Mutations in a minibinder against a FAS1-like dehydratase domain

The target was a FAS1-like dehydratase domain-containing protein from a Chloroflexota bacterium.

Target sequence: MSDDESLITPAMEAAIGTEGEARNVTVDKELVLRLMHALDEEDADLLAAVESGDTSYPIPTYALLTTSTSQRQLEVPDAPERALMAADAWEVKADIHLGDKLTIVPRLAEIQERIGGRVGHSLFIHHEWVYTNQDEVEVARVRRTVTHFQTRHTGE

Starting binder sequence: SLEKKFKRLKKKLQKVAKELLKENGDEDDEVEIDIKVGKGKITFYFLFFGDDSSTAEDQPKFYQAVFERVFFQ

All structures and outcomes described here were computed, and none was measured experimentally.

Design 1 introduced p.Phe44Ile into the binder's second strand, where the ring lay against target Leu65, Asp88 and Trp90. With this mutation, the binder was expected to bind about as tightly, and the starting sequence remained the incumbent. Isoleucine kept the backbone hydrogen bond to target Asp88 but lost the ring's packing, which new contacts elsewhere may have offset.

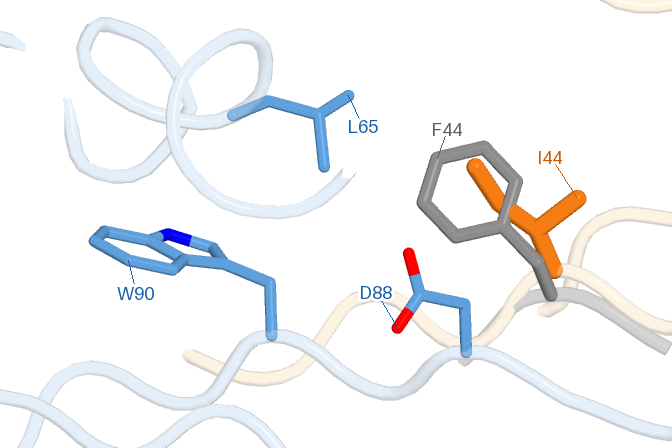
Binder p.Phe44Ile beside target Leu65, Asp88 and Trp90, with the old side chain gray, the new one orange and target residues blue. These views use one predicted model apiece and draw its polar contacts as dashes; the text counts only contacts that most of the models share.

Design 2 carried p.Tyr63Ile in the second helix, where tyrosine rested on target Met85. The mutation weakened predicted binding and was dropped. Isoleucine still reached that methionine, but binder Gln59 no longer packed against it, suggesting that tyrosine helped organize this patch.

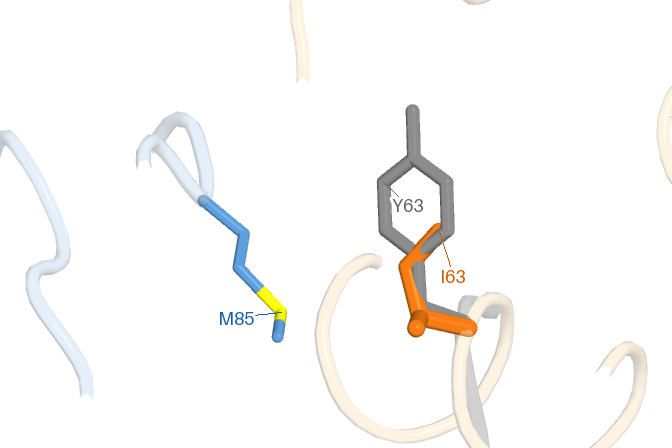
Binder p.Tyr63Ile beside target Met85.

Design 3 made p.Ser53Ile in the loop before the second helix, where serine only grazed target Arg82. Introduced into this binder, it was a computed improvement for binding and became the incumbent. Isoleucine made little contact itself, but backbone hydrogen bonds appeared from binder Gly50 to target Arg118 and from binder Glu57 to target Ala83. The branched residue may have favored a better-fitting loop shape.

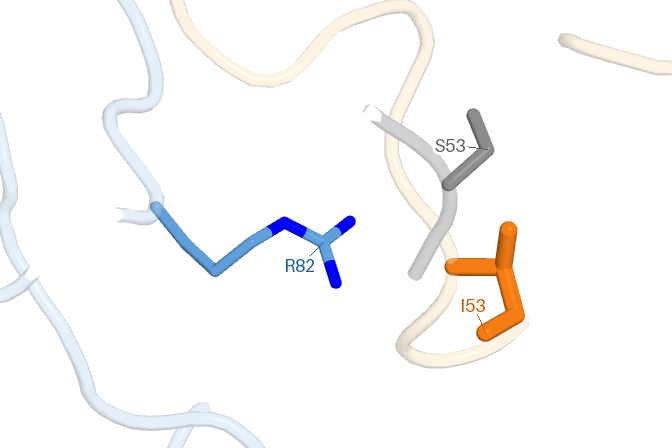
Binder p.Ser53Ile near target Arg82, with the old binder superposed on the new pose.

Design 4 applied p.Phe44Ile to the new incumbent, whose ring still met target Leu65, Asp88 and Trp90. The variant was predicted to bind less strongly and was set aside. Again only the backbone bond survived at this position, and the link from binder Gly50 to target Arg118 also disappeared. The cost of removing the ring apparently depended on the rest of the binder.

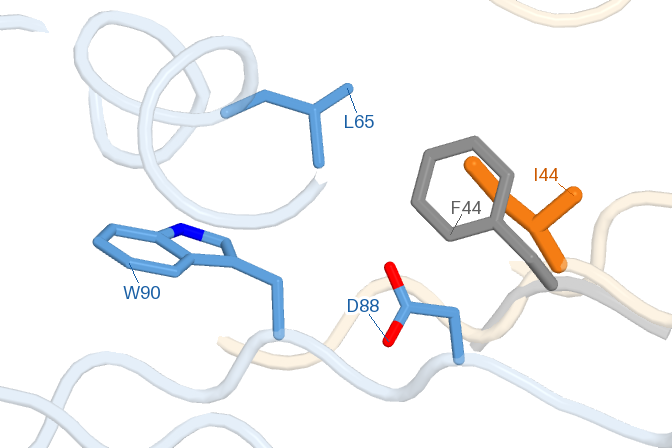
Binder p.Phe44Ile in the Ile53 background, beside target Leu65, Asp88 and Trp90.

Design 5 introduced p.Gln59Val in the second helix. Glutamine lay against target Leu84 and Met85 and hydrogen-bonded to the backbones of Ala83 and Met85. The variant was expected to show weaker binding than the incumbent and was not kept. Valine touched the same residues without those bonds, so nonpolar contact seemed a poor substitute for a polar anchor.

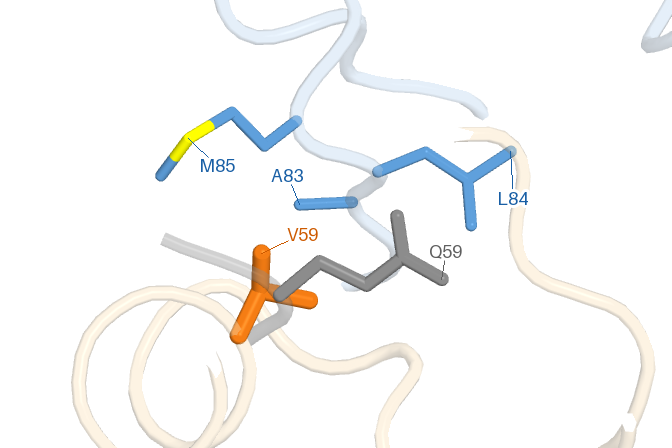
Binder p.Gln59Val beside target Ala83, Leu84 and Met85.

Design 6 carried p.Phe44Trp, enlarging the ring that contacted target Leu65, Asp88 and Trp90. The prediction was that binding fell sharply, and the incumbent stood. Tryptophan retained the backbone bond and its contacts with target Leu65 and Trp90, but binder Phe46 lost packing against target Met85 and Ala86. The extra bulk probably disturbed the seating of the strand.

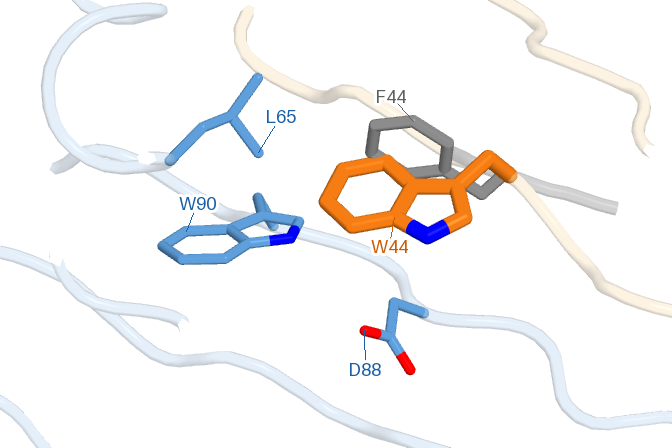
Binder p.Phe44Trp beside target Leu65, Asp88 and Trp90.

Design 7 made p.Ile42Arg in the second strand, where isoleucine touched target Tyr62 and Leu65 and paired with the Trp90 backbone. With arginine, the binder was expected to bind about as tightly, leaving the incumbent in place. The residue now paired with and leaned on target Val92 and formed a salt bridge with Asp95, plausibly making up for the lost hydrophobic contacts.

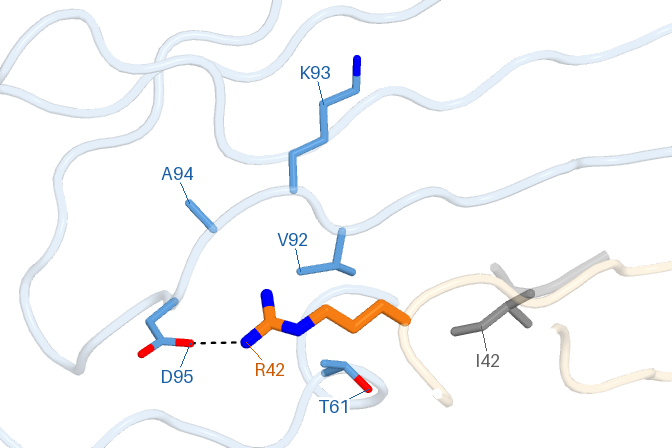
Binder p.Ile42Arg near target Thr61, Val92 and Asp95, with the old binder superposed on the new pose.

Design 8 introduced p.Tyr63Phe, removing the hydroxyl from the ring that rested on target Met85. The mutation weakened modelled binding and was discarded. The ring contact persisted, but the backbone bonds from binder Gly50 and Glu57 vanished. Together with p.Tyr63Ile, this suggested a role for the hydroxyl, although no target partner for it was evident.

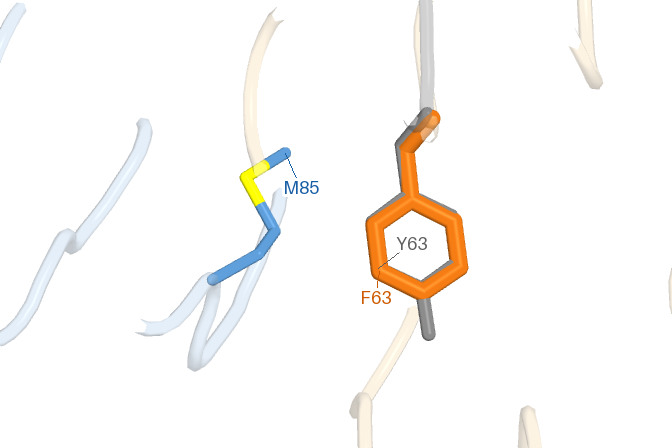
Binder p.Tyr63Phe beside target Met85.

Design 9 carried p.Ile42Gly, deleting the side chain that met target Tyr62 and Leu65. In this binder it was a large predicted setback for binding and was not retained. The pose shifted, the backbone bond to target Trp90 was lost, and binder Phe46 gave up packing against target Met85 and Ala86. Unlike arginine, glycine offered no replacement contacts, and its flexibility probably loosened the strand.

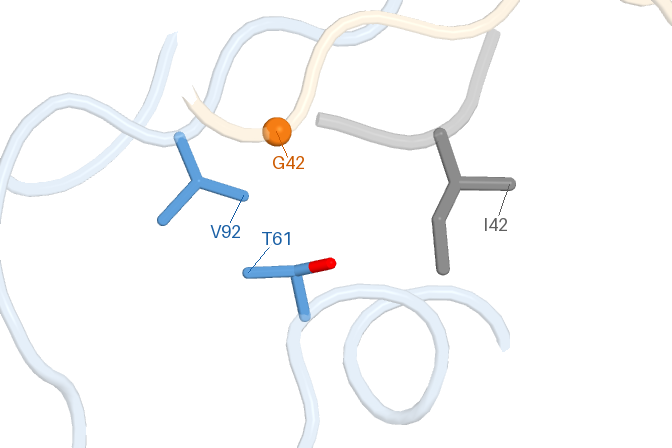
Binder p.Ile42Gly near target Thr61 and Val92, with the old binder superposed on the new pose.

Design 10 made p.Ser54Phe at a loop position that brushed target Arg82. The variant was computed to bind much less strongly, so the incumbent stayed. The ring only skimmed target Arg82 and Ala83, while binder Phe46 lost packing against target Ala86 and Ala87. A bulky group with nowhere to bury itself may have distorted the loop and adjoining strand.

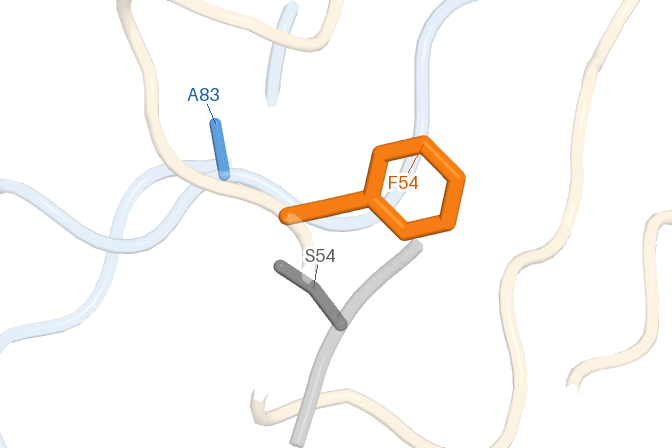
Binder p.Ser54Phe near target Ala83, with the old binder superposed on the new pose.

Design 11 introduced p.Tyr45Lys in the second strand, where tyrosine made marginal contact with target Ala86 and Ala87. The variant was expected to show far weaker binding than the incumbent and was rejected. Lysine reached target Ala87, but binder Phe46 lost packing against target Met85 and Ala87. Tyrosine, which suits strands well, perhaps mattered by supporting that neighbor.

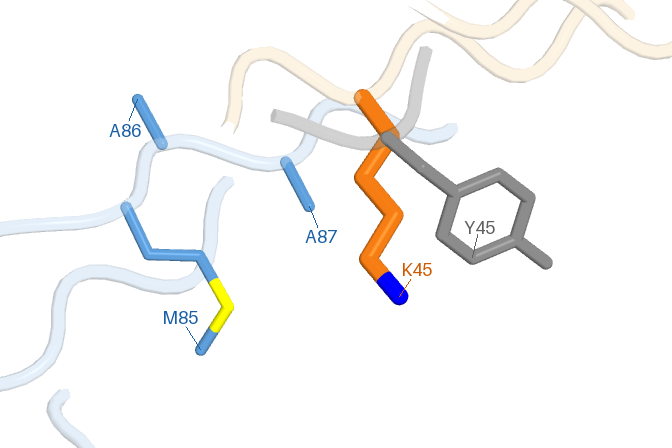
Binder p.Tyr45Lys beside target Met85, Ala86 and Ala87.

Design 12 carried p.Pro60Leu in the second helix, where proline sat against target Gln73, Met85 and Val146. Predicted binding went up, and this design became the incumbent. The pose shifted, with leucine contacting target Arg72 and Met85, binder Phe6 gaining target Leu39, and binder Phe49 gaining target Arg118. Restoring a backbone NH may have regularized the helix, while the longer side chain supplied a different hydrophobic fit.

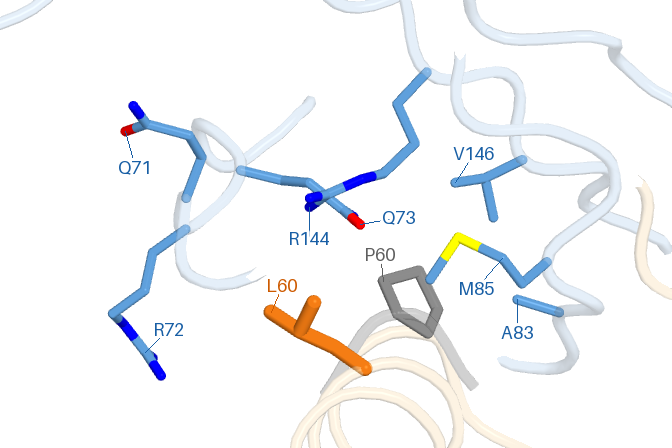
Binder p.Pro60Leu among target Arg72, Gln73, Met85 and Val146.

Design 13 made p.Thr55Leu in the loop, where threonine lay against target Glu81. With leucine, the binder was expected to bind much less tightly, and the mutation was dropped. The local contact remained, while distant binder Phe6 lost target Leu39 and Leu65. A small polar residue may better suit this acidic neighbor, but the local contacts did not explain so large an effect.

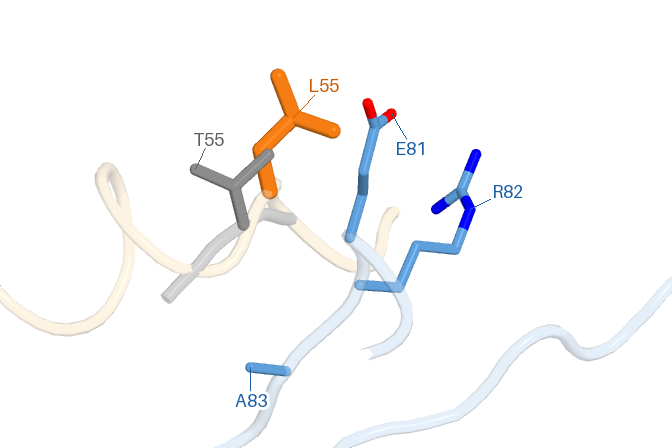
Binder p.Thr55Leu beside target Glu81, Arg82 and Ala83.

Design 14 introduced p.Phe6Met in the first helix, where the ring met target Leu39, Tyr62 and Leu65. The mutation left predicted binding essentially unchanged, and the incumbent was kept. Methionine touched those residues only lightly, but binder Leu9 gained contact with target Leu39, possibly compensating.

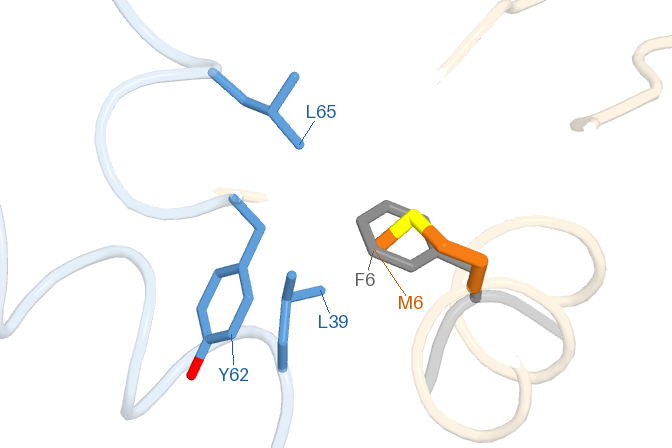
Binder p.Phe6Met beside target Leu39, Tyr62 and Leu65.

Design 15 carried p.Thr55Pro, replacing the loop threonine that contacted target Glu81. Introduced here, it was a major computed setback for binding and was not adopted. Proline scarcely reached that glutamate, binder Asp51 lost its salt bridge to target Arg82, and binder Ser54 lost its backbone bond to target Ala83. Since leucine also fared poorly, the loop probably relied on threonine's particular shape or hydroxyl.

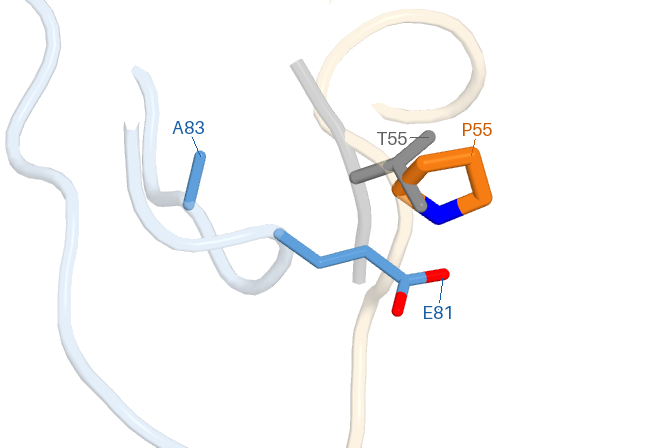
Binder p.Thr55Pro beside target Glu81 and Ala83.

Design 16 made p.Gln59Leu, replacing the glutamine that touched target Leu84 and hydrogen-bonded to the Met85 backbone. The variant was predicted to bind less strongly and was not carried forward. Leucine contacted target Ala83 and Leu84 but, like valine, could not supply the side-chain bond, the likely shared cause. Binder Phe46 also lost packing along target Met85 to Ala87.

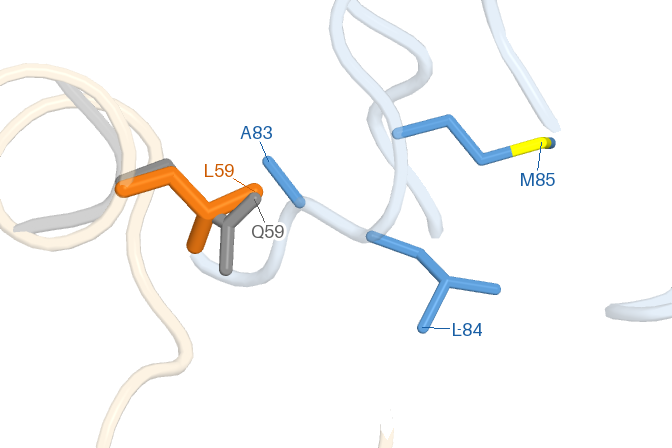
Binder p.Gln59Leu beside target Ala83, Leu84 and Met85.

The best design overall was design 12, combining p.Ser53Ile and p.Pro60Leu. It was predicted to bind far better than the starting binder, with a confidently modelled interface.

Final binder sequence: SLEKKFKRLKKKLQKVAKELLKENGDEDDEVEIDIKVGKGKITFYFLFFGDDISTAEDQLKFYQAVFERVFFQ

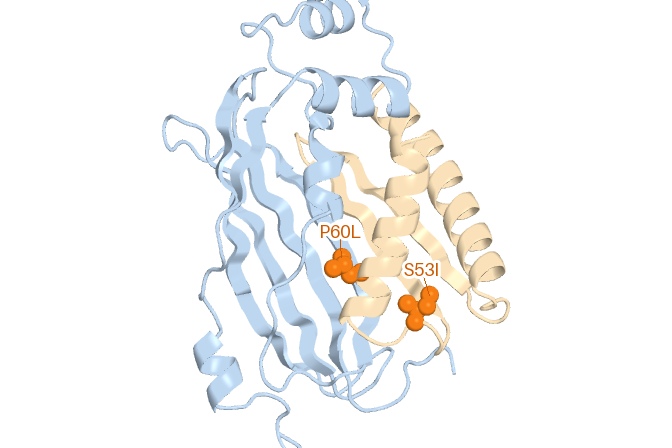
The final complex, with the target pale blue, the binder pale orange and the side chains of p.Ser53Ile and p.Pro60Leu as orange spheres.

The predictions favored a binder that paired edge to edge with a target strand, with binder Gly40, Ile42, Phe44 and Phe46 hydrogen-bonded to target Val92, Trp90, Asp88 and Ala86, respectively. Along this strand they preferred phenylalanine at 44, tyrosine at 45 and a substantial side chain at 42, either isoleucine or arginine. The largely hydrophobic target surface around Leu35, Leu39, Tyr62 and Leu65 was covered by binder Phe6, Phe44 and Phe71, with methionine tolerated at 6.

Around target Met85, the predictions favored a glutamine at binder position 59 to bond with the backbone, leucine over proline at 60, and tyrosine at 63. In the preceding binder loop, where Asp51 formed salt bridges with target Arg82 and Arg152, they favored isoleucine at 53 and the small polar Ser54 and Thr55. The substitutions to avoid were glycine at 42, tryptophan or isoleucine at 44, lysine at 45, phenylalanine at 54, leucine or proline at 55, valine or leucine at 59, and isoleucine or phenylalanine at 63.